Designing a minibinder for a lamprey thioredoxin domain

The starting design is an 81-residue minibinder that lays its first helix and the following loop against a thioredoxin domain-containing protein from lampreys (Petromyzontidae).

Target sequence: VTFYFSSQSDFDEIKGCAGSRLIILFFTAKWCGPCQQIKEPYHTMAEKEEYNAVFCEVDVDEAADLLSSFGINCMPTFVFFKDGIQLEKLEGGSQGNLRKRIEKYE

Starting binder: MSLEEKVKIMEEAQEEFYNKMAKRLGILSIQLSEGDAKKAAEMLDSGMSLEELKEKAKKKGFFGSNDEFIDIAAEYIKKYQ

Backbone model:
Amino acid sequence: VTFYFSSQSDFDEIKGCAGSRLIILFFTAKWCGPCQQIKEPYHTMAEKEEYNAVFCEVDVDEAADLLSSFGINCMPTFVFFKDGIQLEKLEGGSQGNLRKRIEKYE
Amino acid sequence: MSLEEKVKIMEEAQEEFYNKMAKRLGILSIQLSEGDAKKAAEMLDSGMSLEELKEKAKKKGFFGSNDEFIDIAAEYIKKYQ
Repeated sequence: VTFYFSSQSDFDEIKGCAGSRLIILFFTAKWCGPCQQIKEPYHTMAEKEEYNAVFCEVDVDEAADLLSSFGINCMPTFVFFKDGIQLEKLEGGSQGNLRKRIEKYE
Repeated sequence: MSLEEKVKIMEEAQEEFYNKMAKRLGILSIQLSEGDAKKAAEMLDSGMSLEELKEKAKKKGFFGSNDEFIDIAAEYIKKYQ
């Protein structure tokens, strides 16, 4: 299951619930073609591949302030977060790169 | 216009659209979408009108529900003629 959030307080809640699990933030927009192209693979990873991770989505049209909060410079971007630490920002919509990072950090 | 010319127009329109969106969001870039410009060009080449393409863009399919991409493409088509 993927979790949508749109505010800093939503993210704080997710951090509290995730424990030591990897948190993945997918910065996306409905008008962003490459974002939409990776969305189904992202949902499949979240729902069927049993990673020890919390899969989140941030719609930038609903939460544009979060772009600056996380220092996002490109769309799509995936942010990897664990134990209160931001591990990496992965730019681009490569399913292979996304899977490698999830496997590395989970 | 040939299919190849329609693809070039749609690619140029996509680039302009993404540049405008990046500026509005305060970010550096948006990855160009592989295949979406070609799909839009193929729909146009098969006889779909710009108005029909605009309605399709309003619904999720490619570029989401943003009409601005199609408006940009329409300007490019006008210049080409």

Binder residues F17, Y18, M21, L25 and I30 gather around target W31. The binder's loop runs alongside target N73 to M75, held by backbone hydrogen bonds, then passes target P34 and Q37. All structures and effects here come from comparing computed models, not from measurement. Each candidate makes two replacements in the current lead, initially the starting design, so neither can be judged alone.

Q: Binder I27 rests on target N73 and M75, while binder Q31 touches target P34 and hydrogen-bonds to the M75 and G93 backbones. What follows from I to L at position 27 and Q to A at position 31?

A: Predicted affinity is far lower, and no reliable pose emerges. Alanine cannot reach target G93 as glutamine does, which may contribute.

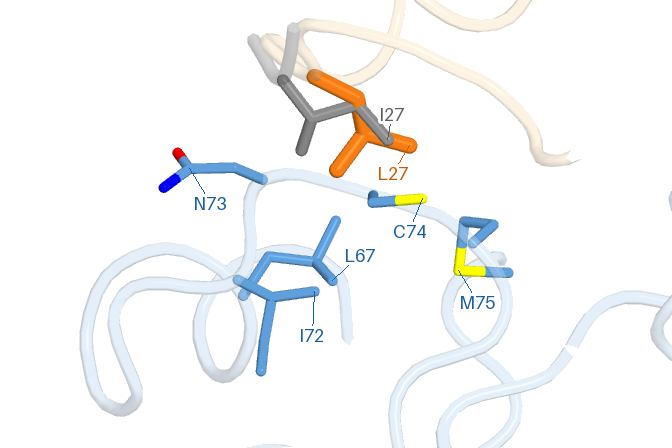
I to L at position 27 near target N73 and M75, with the old side chain gray, the new one orange and target residues blue. The close-ups each come from a single predicted structure, whose polar contacts are dashed; only those that persist from model to model count as bonds in the text.

Q: Binder S33 touches target G33 and hydrogen-bonds to Q37; binder K60 has no consistent contact. What about S to H at position 33 and K to Y at position 60?

A: Computed binding goes down sharply, leaving the placement uncertain. A histidine ring may be too bulky so near the target.

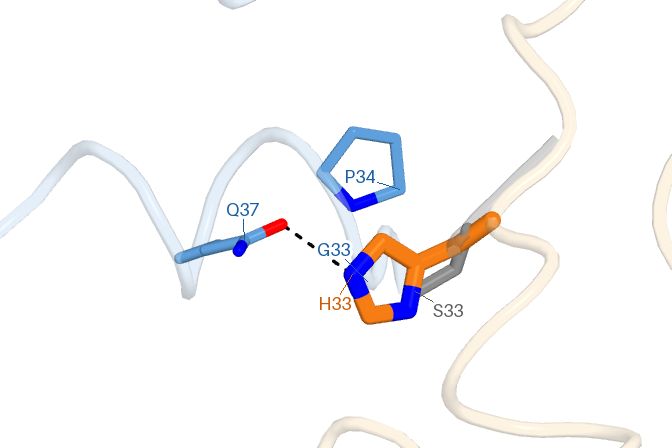
S to H at position 33, beside target G33, P34 and Q37.

Q: The backbone of binder E34 hydrogen-bonds to target Q37, and binder N66 grazes target W31. How do E to Q at position 34 and N to L at position 66 fare?

A: They are predicted to weaken binding, with no dependable pose. The old contacts offer little explanation, since glutamine has the same backbone.

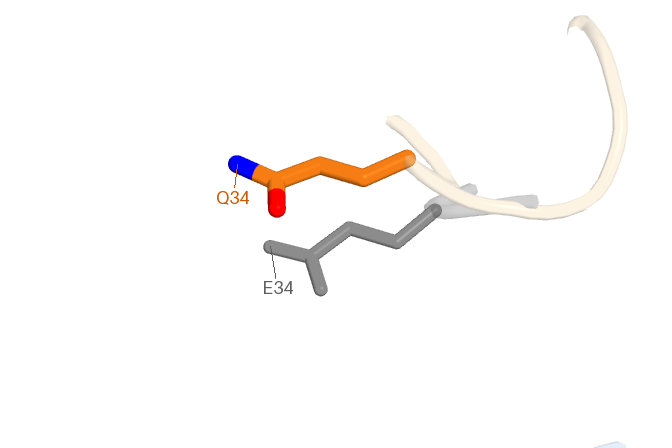
E to Q at position 34, with no target residue close enough to draw.

Q: Binder S29 pairs its backbone with target N73 and M75, and binder D36 brushes target G33 and Q37. What do S to T at position 29 and D to E at position 36 do?

A: The pair is expected to reduce affinity greatly, and the docking becomes uncertain. Threonine's extra methyl might crowd the paired backbones.

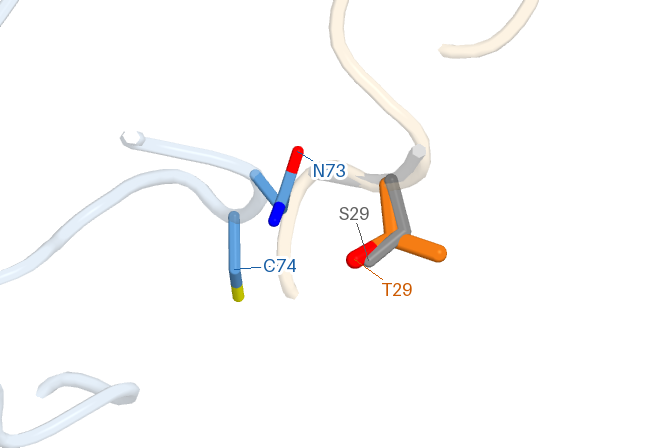
S to T at position 29, beside target N73 and C74.

Q: Binder I27 sits on target N73 and M75, and binder L32 just reaches target P34. What comes of I to T at position 27 and L to M at position 32?

A: Predicted affinity falls steeply, without a trustworthy pose. Smaller, more polar threonine may fit poorly against the target's methionine.

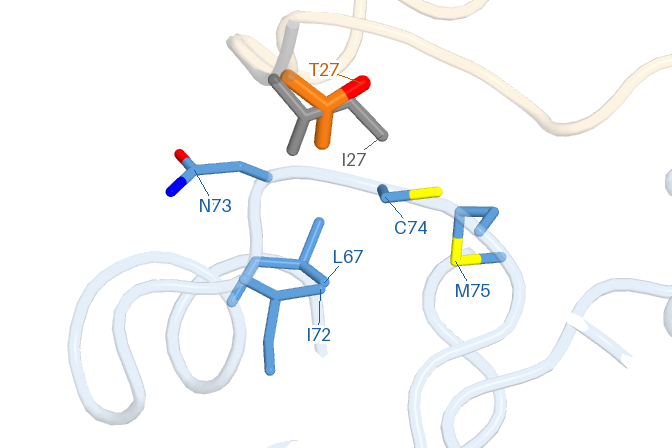
I to T at position 27, near target L67, N73 and M75.

Q: Binder Y18 lies against target W31 and P34 and hydrogen-bonds to the G33 backbone; binder G64 skims target K30 and W31. What about Y to A at position 18 and G to N at position 64?

A: These are predicted to be strongly deleterious, and no clear pose forms. Losing tyrosine's ring and hydroxyl is a plausible cause.

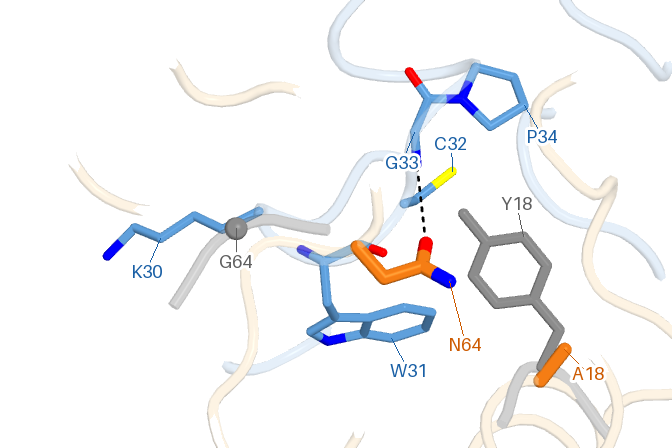
Y to A at position 18 and G to N at position 64, around target K30 to P34.

Q: Binder I27 contacts target N73 and M75, with binder D36 at the fringe of target G33 and Q37. How do I to M at position 27 and D to F at position 36 compare?

A: Computed binding drops heavily, and the pose is unresolved. Methionine is also nonpolar, so isoleucine's branched shape may matter, although the new phenylalanine could equally be responsible.

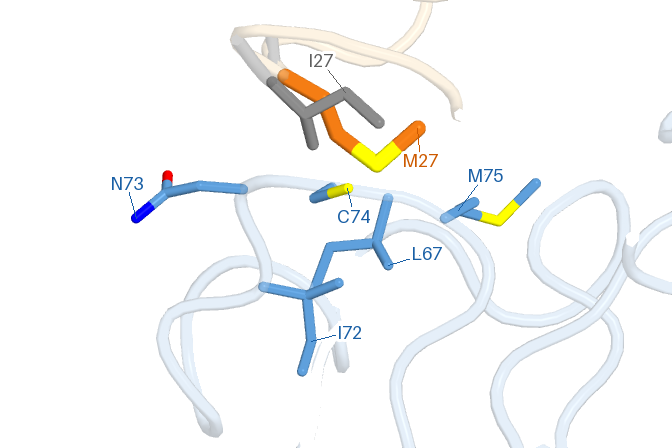
I to M at position 27, near target N73, C74 and M75.

Q: Binder M21 leans on target W31, and binder S33 touches target G33 and bonds to Q37. What happens with M to A at position 21 and S to A at position 33?

A: Predicted affinity is lower, with no settled pose. The alanines probably give up both nonpolar cover for the tryptophan and a hydrogen bond.

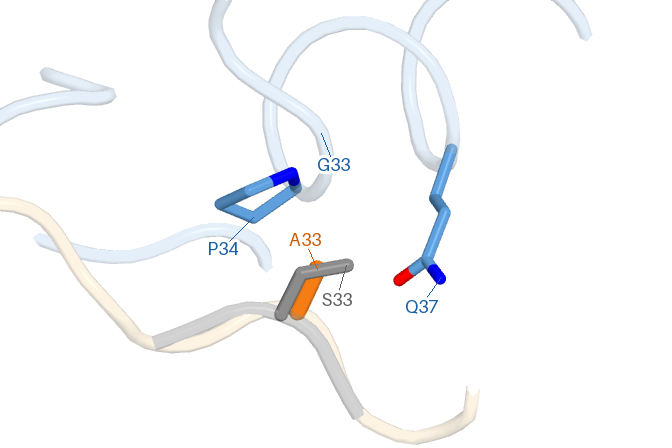
S to A at position 33, beside target G33, P34 and Q37.

Q: Binder I30 nestles against target W31 and M75, while binder D36 hardly meets target G33 and Q37. What follows from I to E at position 30 and D to I at position 36?

A: The candidate is predicted to weaken binding severely and lacks a reliable pose. Burying a charge between two nonpolar side chains is likely costly.

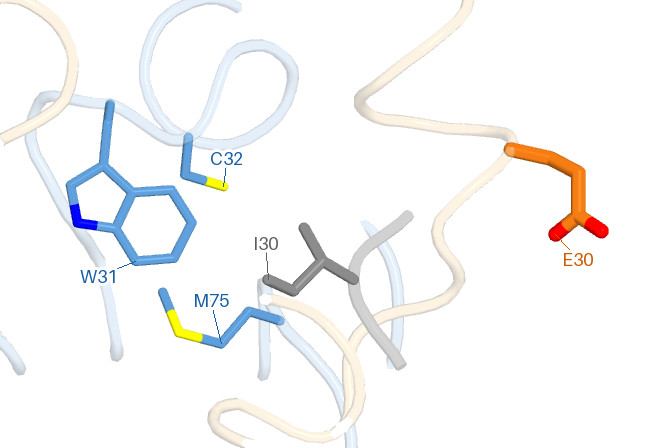
I to E at position 30, laid onto the earlier design's pose, beside target W31, C32 and M75.

Q: Binder L28 touches and pairs backbones with target N73, and binder E34 bonds to target Q37 through its backbone. What about L to V at position 28 and E to N at position 34?

A: Computed binding goes down. Binder V28 keeps both contacts, but N34 has no steady partner. Binder S33 gains target P34, and binder G64 and S65 hydrogen-bond to the backbones of target W31 and K30, respectively. These contacts do not explain the decline.

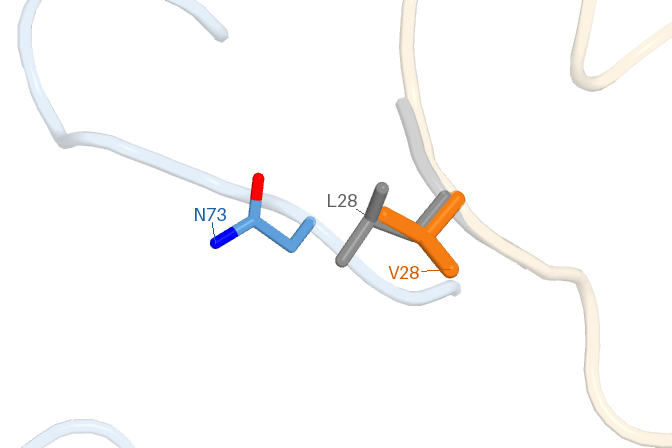
L to V at position 28, beside target N73.

Q: Binder F63 and G64 both lightly touch target K30 and W31. What do F to I at position 63 and G to D at position 64 bring?

A: They are expected to reduce affinity. Binder I63 keeps the light touch, D64 loses it, and S33 gains target P34. Aspartate may suit the tryptophan's edge poorly.

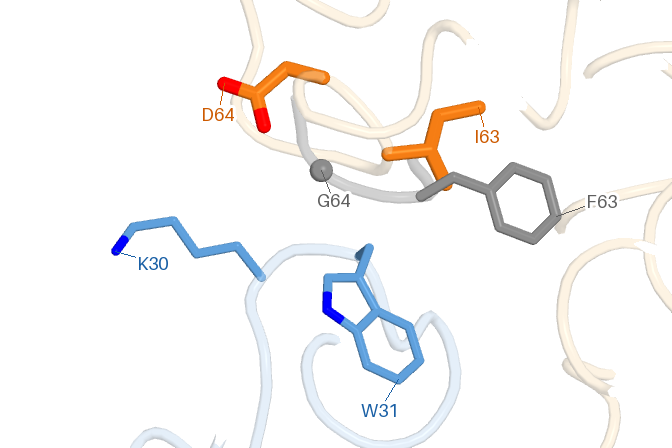
F to I at position 63 and G to D at position 64, near target K30 and W31.

Q: Binder Q31 contacts target P34, M75 and G93, and binder D36 grazes target G33 and Q37. How do Q to L at position 31 and D to S at position 36 fare?

A: Predicted affinity is much lower, and the placement is doubtful. Leucine, like alanine, lacks the amide that presumably anchors this residue to target G93.

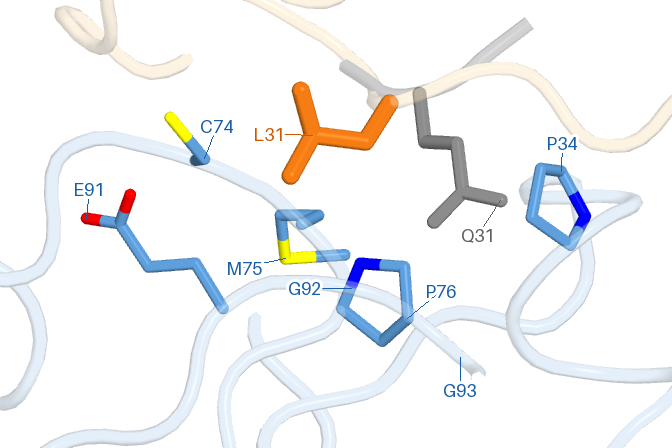
Q to L at position 31, near target P34, M75 and G93.

Q: Binder Y18 meets target W31, G33 and P34, and binder I27 meets target N73 and M75. What comes of Y to W at position 18 and I to N at position 27?

A: A large loss of binding is predicted, with no credible pose. Tryptophan lacks tyrosine's hydroxyl and asparagine removes nonpolar surface; either could matter.

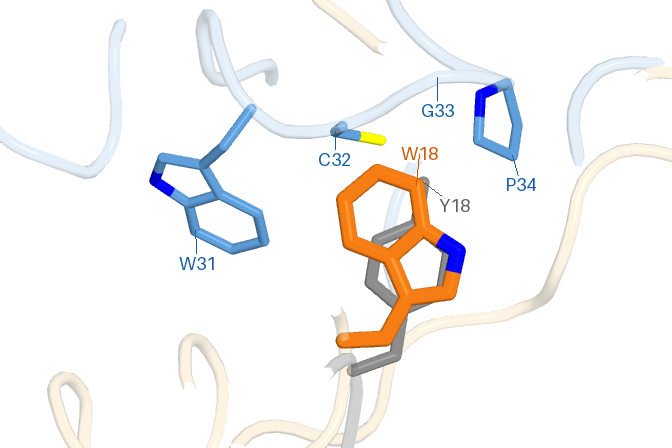
Y to W at position 18, beside target W31, G33 and P34.

Q: Binder I30 rests on target W31 and M75, and the binder E34 backbone bonds to target Q37. What happens with I to V at position 30 and E to Y at position 34?

A: The pair is predicted to strengthen binding, and this candidate becomes the current lead. Binder V30 keeps both partners, while Y34 has no lasting contact. Binder S33 shifts from target G33 to P34, and binder Y18 leaves P34. Valine, unlike glutamate, preserves the nonpolar patch, but the contacts leave the gain unexplained.

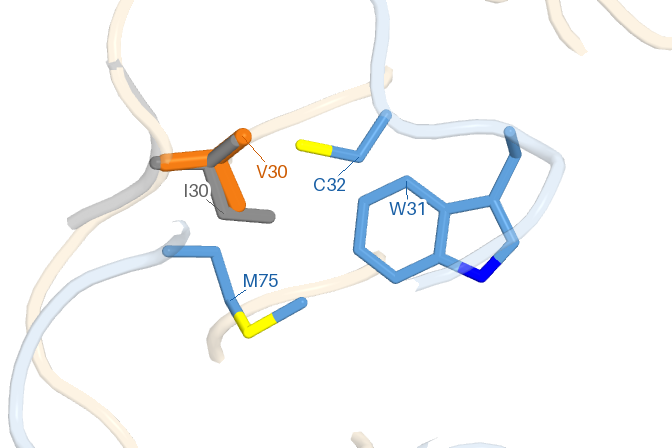
I to V at position 30, beside target W31, C32 and M75.

Q: In the current lead, binder S33 touches target P34 and bonds to Q37, while binder G64 skims target K30 to G33. What about S to D at position 33 and G to P at position 64?

A: Predicted affinity is higher, so both replacements are carried forward. Binder D33 retains serine's contacts, and P64 settles against target W31, G33 and Q36, though binder D36 loses a hydrogen bond to target Q37. Proline may add nonpolar contact and loop rigidity that asparagine and aspartate at position 64 cannot.

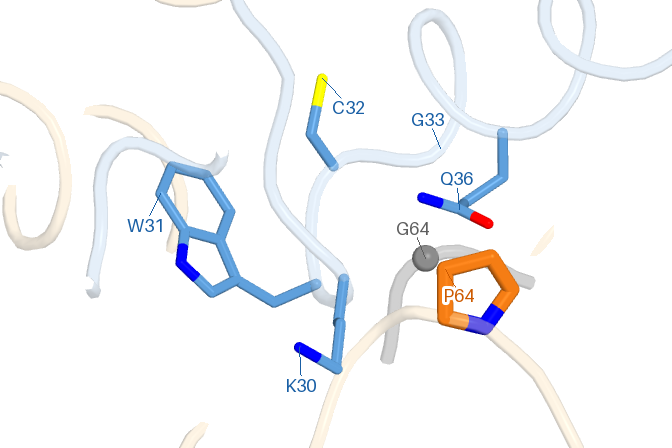
G to P at position 64, near target W31, G33 and Q36.

Q: Binder I27 now lies on target N73, C74 and M75, and binder Q31 still contacts target P34, M75 and G93. What follows from I to F at position 27 and Q to Y at position 31?

A: Computed binding falls sharply with no convincing pose, so the current lead stands. The rings may overcrowd the loop, and glutamine's amide is again gone.

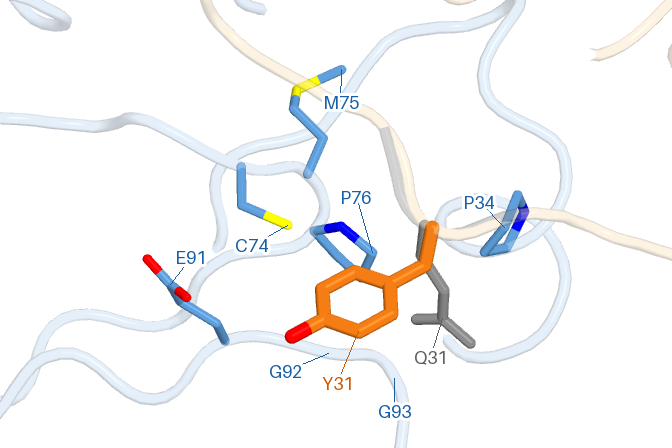
Q to Y at position 31, near target P34, M75 and G93.

The best design carries V30, D33, Y34 and P64. Its interface is modelled with confidence, and its predicted affinity is far higher than the start's.

Final binder: MSLEEKVKIMEEAQEEFYNKMAKRLGILSVQLDYGDAKKAAEMLDSGMSLEELKEKAKKKGFFPSNDEFIDIAAEYIKKYQ

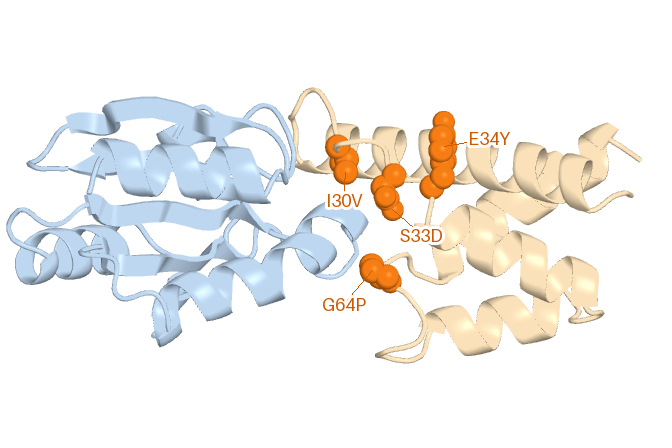
The final complex, with the target pale blue, the binder pale orange and side chains that differ from the start as orange spheres.

The predictions favor surrounding target W31 with binder F17, Y18, M21, L25, a small branched nonpolar residue at position 30 and proline at position 64. Tyrosine at position 18 also bonds to the target's G33 backbone. Along target N73 to M75, they favor I27 and intact backbone pairing through binder L28, S29 and Q31, whose amide reaches target G93. Binder position 33 appears to suit a short hydrogen-bonding side chain facing target Q37.

They disfavor charge at binder position 30, a ring at position 33, and alanine at positions 18, 21 or 33. Every candidate altering binder I27, Q31 or D36 is predicted to bind far more weakly, so these are best kept, although paired replacements leave each one's share uncertain.